# Designing an antibody against a Blautia DUF5659 protein

How does an antibody fit a surface where oily and charged groups lie side by side? This site on a DUF5659 domain-containing protein from Blautia is mostly helical, with aliphatic and aromatic side chains among acidic and basic ones. A binder has to cover nonpolar surface while leaving polar groups either a partner or access to water.

Target sequence: MQKKFQKAGLIKMNDLKLNKELYKYEDIILVTKVFSHLALIEVEEDNNYWKCRFKNCRYNTEQTELEFENYLIDYINSKGRKNDHL

Starting antibody Fv: VH: QVQLVQSGAEVKKPGSSVKVSCKASGGRFRIYPVSWVRQAPGQGLEWMGGIYPRFGAANYAQKFQGRVTITADESTSTAYMELSSLRSEDTAVYYCARKLADIDLEIGEAYESPWIWGQGTTVTVSS VL: QSALTQPASVSASPGQSITISCTGTSSNIGGGHSVSWYQQHPGKAPKLLIFDDSKRASGVSHRFSGSKSGNTASLTISGLQAEDEADYYCASETDSDTIVFGTGTKVTVL

Folding the sequences together gives this model.
């Protein structure tokens, strides 16, 4: 049983909101590239947040958002540890 | 460096089952696919199925549907392929393989790695 | 799903160039899905040469190049050398989230 992606824009889930004080735009954009095999991720600026809209998700959208945020946190922490050794 | 280490060779009787393991080290295990590919003696490569460990979404080639079960254990970073109702034509080398995408911390850029293959597991089915 | 079609064998003299074709359908190669190429020496595991249609894997000689047009992908080996004698397989993702391999091509260096 195989299916193509559903037409975008008709099934809407909550956007992932990332606090601008905790997350940098450049880091978010980089992680969207890593996740391109799972979803098309569009990032929009809001007053206090980066809003990440997940489109054409291959798998469960909520799980994909959670894994995206987890990856982002791991990436940021990894950068911090590397810099600390310098 | 990502490495895939598979379990050792197996000799099985017709009608039995085999379960091959594939342990990943390095990289991120749970959101990248693990595929299983086999090659019978003198034959080409044949995709059996794969899994995205975090999502638990296994896909199977139609030929193996009903006989193959692919699973993953995130706590040990290990994928498994179990093939049941073995026949002599299931004699083959079984490979696990995975694709990677990650961020290079040195240059701060995303990259896409090629498929990385395990060393292979020989399964021999004979009476 | 049918295997991707490759010529059974291709041969040439050292220094020449060869091209191996890999033909699929609109549900795989023709559908814009990624194509990869593998080299396999006897008794060895397959080694990735090309991924995403034309990108060389790390450590792979620039003598190997890949391209894709319509339902057909191609692997070109320029400056053929003795160590290029091997089996070559293409592979493609499909519309159904599966992978399909080609039938394989034996390259002989004369």

HC and LC mark the antibody's heavy and light chains, each numbered sequentially rather than by an antibody convention. The structures are computed rather than measured, so every effect on binding is a prediction too.

## Round 1: HC E to D at position 106

What happens when this acidic side chain in CDR-H3 is shortened?

Prediction: The mutation scores about level with the starting design, which remains the running best. Aspartate forms the same salt bridge to target K82 as glutamate, suggesting that either length can present the charge.

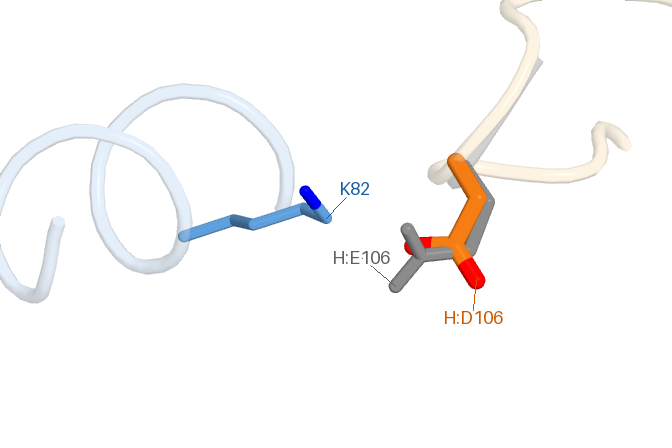
HC E to D at position 106 beside target K82, with the old side chain gray, the new one orange and the target blue. Only one of the repeated predictions is pictured each time, with dashes for its possible hydrogen bonds; the text goes by what most predictions agree on, which may be fewer bonds.

## Round 2: HC I to N at position 103

Can a polar amide replace this CDR-H3 isoleucine?

Prediction: The variant is a far poorer predicted binder and is dropped. HC I103 nestles among target L30, V34, Y71 and Y75, with a backbone hydrogen bond to Y71. The variant cannot be placed reliably, plausibly because an amide is costly to bury in such nonpolar surroundings.

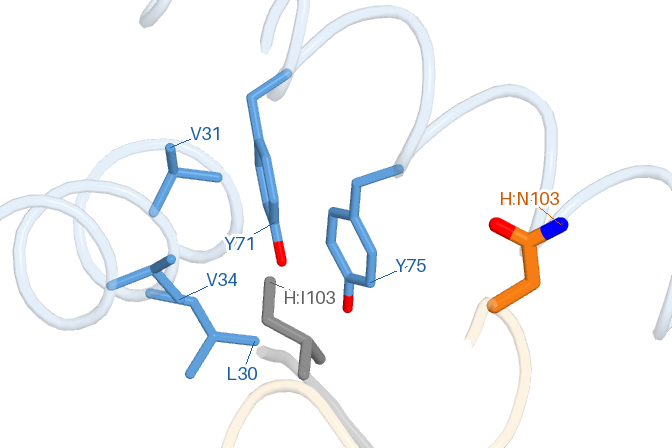
HC I to N at position 103, overlaid on the earlier pose with target L30, V31, V34, Y71 and Y75.

## Round 3: HC Y to I at position 52

What follows from trading a CDR-H2 ring for a branched aliphatic group?

Prediction: Modelled binding is essentially unchanged, and the running best stays. Tyrosine touches target L38 and Y59 and hydrogen bonds to R58. Isoleucine keeps only the Y59 contact, while HC R54 gains a backbone hydrogen bond to target Q63. The ring appears dispensable in this setting.

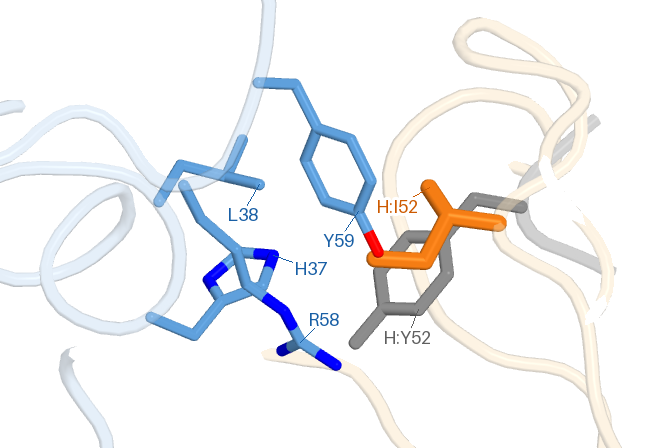
HC Y to I at position 52, with target H37, L38, R58 and Y59.

## Round 4: HC F to H at position 55

Can histidine stand in for this CDR-H2 phenylalanine?

Prediction: The mutation is predicted to weaken binding sharply and is not kept. HC F55 lies against target L38, Y59 and Q63, whereas the variant has no dependable placement. A smaller, more polar ring probably covers this patch less well.

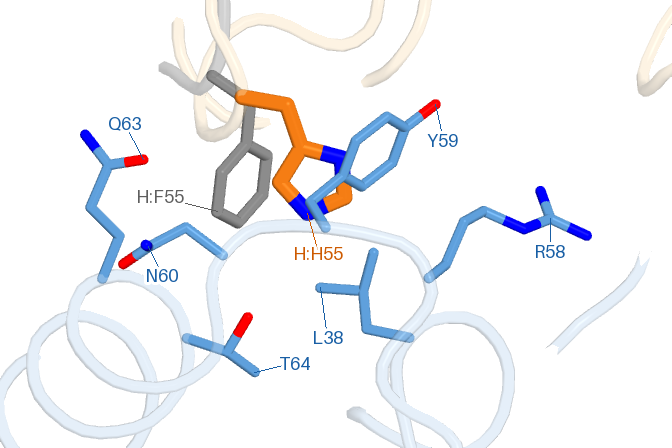
HC F to H at position 55, overlaid on the earlier pose with target L38, Y59 and Q63.

## Round 5: HC L to D at position 105

What does a negative charge do in place of this CDR-H3 leucine?

Prediction: The modelled interaction gets weaker, so leucine stays. Aspartate exchanges packing against target Y75 and S78 for a salt bridge to K82. HC I103 also loses its hold on target Y71, and HC R28 its salt bridge to target D74. The new ion pair apparently cannot repay those losses.

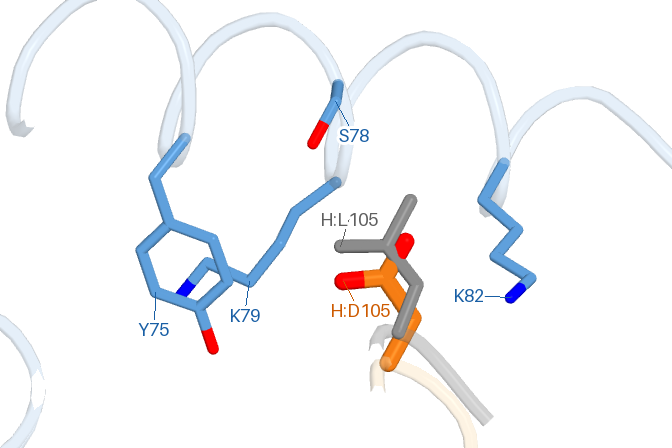
HC L to D at position 105, with target Y75, S78, K79 and K82.

## Round 6: HC D to E at position 102, L to Y at position 105 and A to K at position 110

How do three larger side chains fare together in CDR-H3?

Prediction: The combination scores far below the running best and is set aside. Originally, HC D102 hydrogen bonds to target Y71, HC L105 meets target Y75 and S78, and HC A110 rests against target K33. The new arrangement is uncertain. Crowding or repulsion between lysines could contribute, but no single mutation can be blamed.

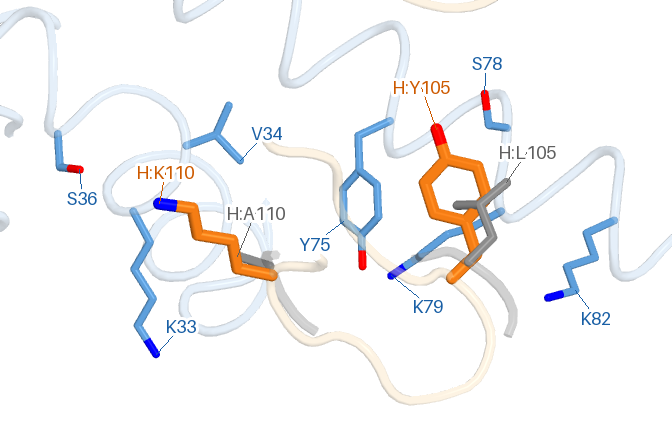
HC L to Y at position 105 and A to K at position 110, with target K33, V34, Y75 and S78.

## Round 7: HC Y to R at position 32, HC F to Q at position 55 and LC D to F at position 97

What if CDR-H1 and CDR-H2 each give up a ring while CDR-L3 gains one?

Prediction: These mutations are predicted to diminish binding greatly, and none is retained. Beforehand, HC Y32 contacts target H37, HC F55 covers target L38, Y59 and Q63, and LC D97 grazes target R58. No trustworthy binding geometry emerges afterward. Losing HC F55 is a suspect given round 4, though its effect is not isolated here.

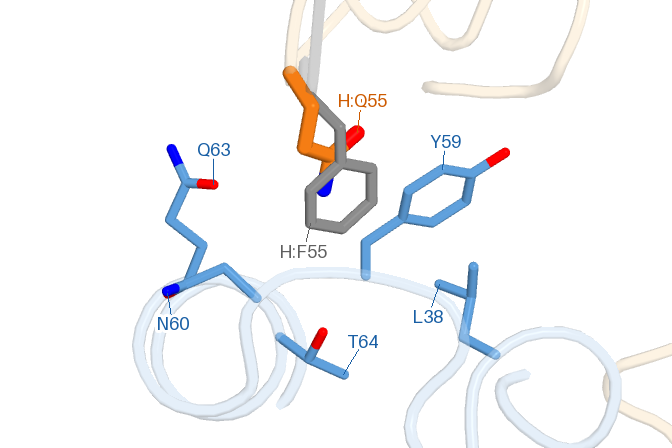
HC F to Q at position 55, overlaid on the earlier pose with target L38, Y59 and Q63.

## Round 8: HC I to L at position 103

What happens when this CDR-H3 residue is swapped for its isomer?

Prediction: The variant scores far below the running best, so isoleucine remains. The defined fit against target L30, V34, Y71 and Y75 gives way to an uncertain placement. Leucine is similarly hydrophobic but branches farther from the backbone, which suggests that shape matters here.

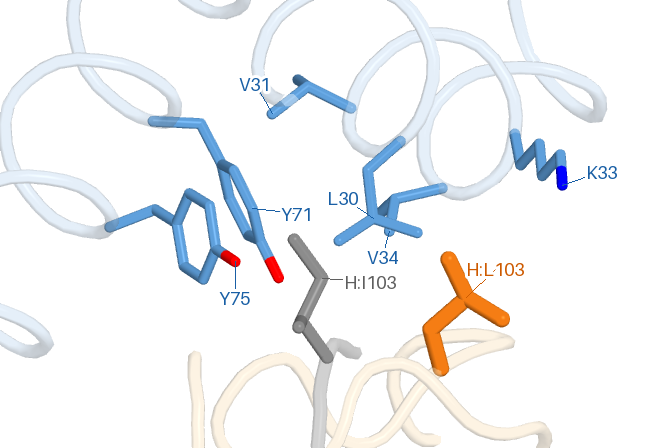
HC I to L at position 103, overlaid on the earlier pose with target L30, V34, Y71 and Y75.

## Round 9: HC R to Y at position 28, Y to D at position 52 and F to W at position 55

How does rearranging charges and rings across CDR-H1 and CDR-H2 play out?

Prediction: The result is a poorer predicted binder and is not carried forward. HC Y28 keeps arginine's contact with target Y71 but loses the packing and salt bridge with D74. HC D52 leaves target L38, forming a salt bridge to R58 and a hydrogen bond to Y59. HC W55 still covers target L38 and Y59 but no longer Q63. The individual effects cannot be separated.

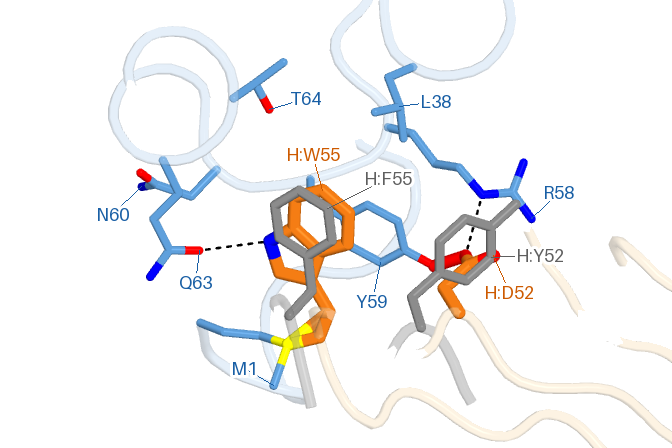
HC F to W at position 55 and Y to D at position 52, with target L38, R58, Y59 and Q63.

## Round 10: HC P to I at position 33

What comes of replacing this proline in CDR-H1?

Prediction: The mutation is predicted to boost binding greatly, and the variant becomes the running best. Neither residue makes steady contact with the target. Nearby, HC I31 trades target E67 for V34, HC R28 leaves target Y71, and HC R30 loses its salt bridge to target E67. HC R54 gains a backbone hydrogen bond to target Q63, as it also does in the neutral rounds.

These contacts do not explain so large a gain. Proline restricts the backbone, so replacing it may let the loop settle differently.

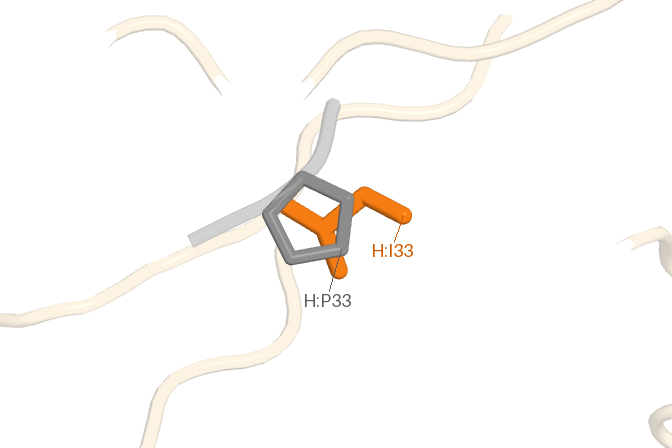
HC P to I at position 33, with no target residue close enough to draw.

## Round 11: HC A to G at position 101

What is the effect of removing a methyl group from CDR-H3?

Prediction: The modelled interaction gets much weaker, and alanine is retained. Alanine sits against target V34, while glycine only brushes V34 and H37. Lost packing and a more flexible loop are both plausible causes.

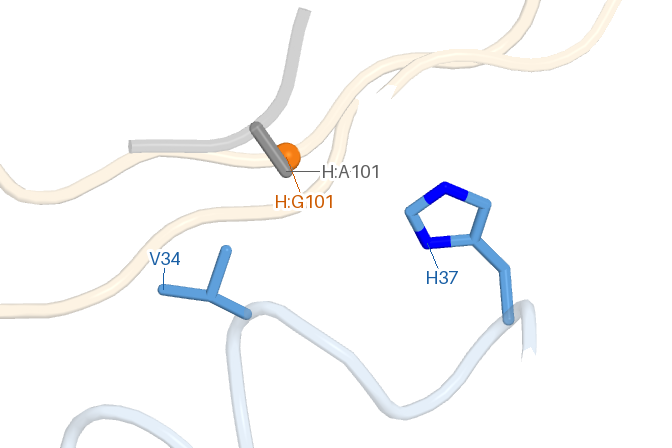
HC A to G at position 101, with target V34 and H37.

## Round 12: HC R to I at position 30, HC I to L at position 31 and LC D to Y at position 97

What if CDR-H1 and CDR-L3 each shed a charge, alongside an isomer swap?

Prediction: The variant is a better predicted binder and takes over as the running best. HC I30 leans on target Y71, which arginine scarcely reaches. HC L31 keeps target F35 and Y71 but releases V34. LC Y97 stays against target R58 without aspartate's salt bridge. Meanwhile, HC Y52 replaces HC E112 as a hydrogen bond partner of target H37. Added nonpolar packing may help, but the credit belongs to the set.

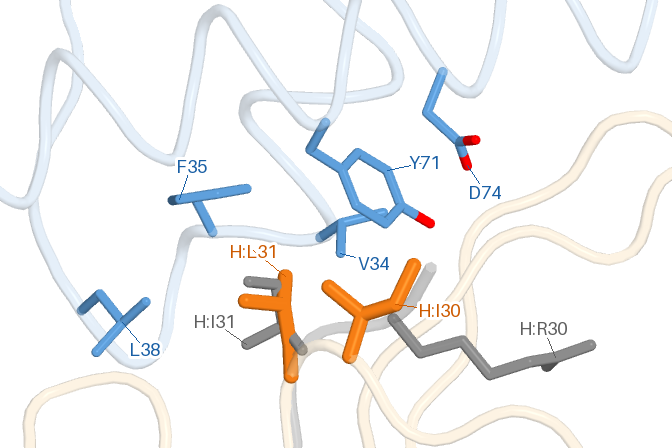
HC I to L at position 31 and R to I at position 30, with target V34, F35, L38, Y71 and D74.

## Round 13: HC A to F at position 110

How does a large ring fare in place of this CDR-H3 alanine?

Prediction: It is predicted to weaken binding substantially and is discarded. Both residues contact target K33 and V34, so the ring finds no new partner. HC L31 shifts from target Y71 to L38, and target H37 returns from HC Y52 to HC E112. The extra bulk may disturb the wider fit.

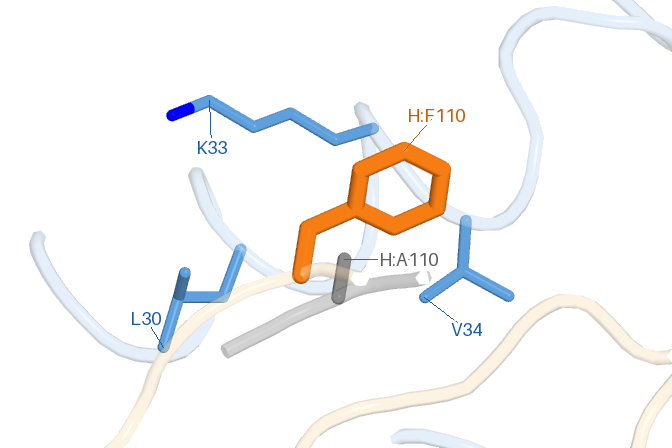
HC A to F at position 110, with target L30, K33 and V34.

## Round 14: HC I to F at position 103

Can an aromatic side chain serve at this CDR-H3 position?

Prediction: The variant scores below the running best, which stands. Phenylalanine keeps target Y71 and Y75, including the backbone hydrogen bond, and reaches S78, but loses L30 and V34. HC L105 also loses target Y75. Isoleucine seems better shaped to span both helical stretches.

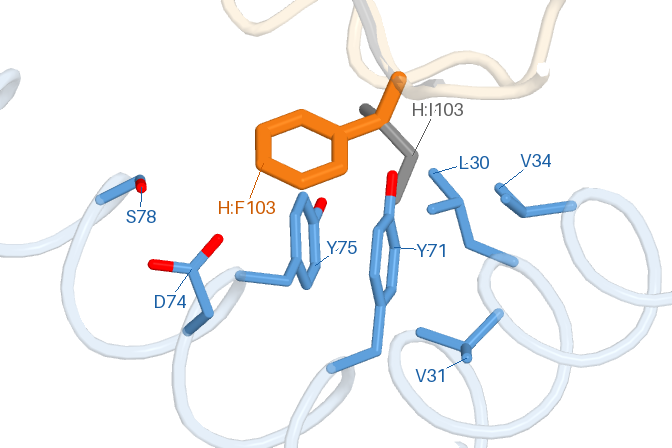
HC I to F at position 103, with target L30, V34, Y71, Y75 and S78.

## Round 15: HC A to W at position 101

What happens when this CDR-H3 alanine gains an indole ring?

Prediction: The mutation is predicted to strengthen binding and joins the running best. In the preceding design, alanine only skims target V34 and H37. Tryptophan settles against H37, and LC Y97 now meets that histidine too. Together with the glycine result, this suggests there is space here worth filling.

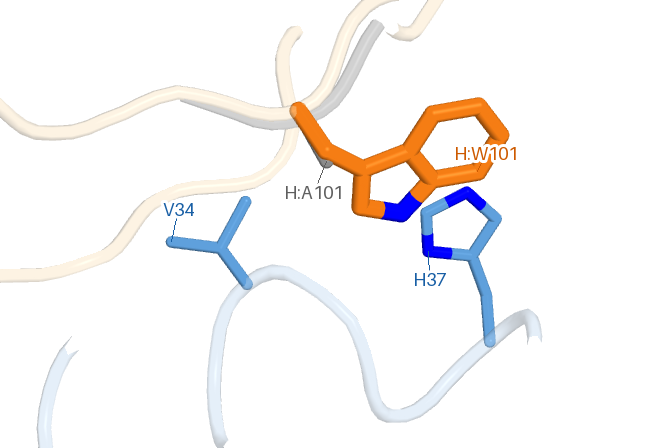
HC A to W at position 101, with target V34 and H37.

## What does this target want from a binder?

The overall best is the round 15 design, which scores far above the start and has a confidently modelled interface. It carries HC I30, L31, I33 and W101, plus LC Y97.

Final sequence: VH: QVQLVQSGAEVKKPGSSVKVSCKASGGRFILYIVSWVRQAPGQGLEWMGGIYPRFGAANYAQKFQGRVTITADESTSTAYMELSSLRSEDTAVYYCARKLWDIDLEIGEAYESPWIWGQGTTVTVSS VL: QSALTQPASVSASPGQSITISCTGTSSNIGGGHSVSWYQQHPGKAPKLLIFDDSKRASGVSHRFSGSKSGNTASLTISGLQAEDEADYYCASETDSYTIVFGTGTKVTVL

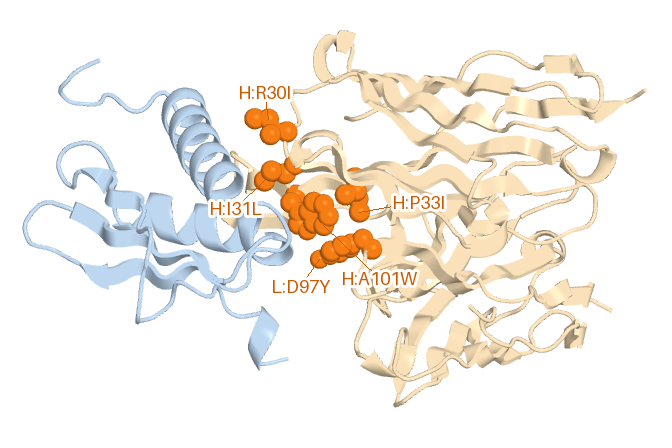
The final complex, with the target pale blue, the binder pale orange and side chains that differ from the start as orange spheres.

The predictions favor closely fitted nonpolar contacts: isoleucine at HC 103 among target L30, V34, Y71 and Y75, phenylalanine at HC 55 over target L38 and Y59, and leucine at HC 105 against target Y75 and S78. Size preferences are local, with tryptophan favored at HC 101 beside target H37 and alanine at HC 110 beside target K33 and V34. Isoleucine at HC 33 appears to help indirectly, while HC I30, HC L31 and LC Y97 are supported only as a group.

Polar links accompany this packing. HC R28 pairs with target D74, HC R54 with target E67, and HC D102 with target Y71, although none is tested alone.

The predictions argue against polar replacements at HC 55, 103 and 105, glycine at HC 101 and bulk at HC 110. At HC 103, even the other hydrophobic side chains tried diminish predicted binding.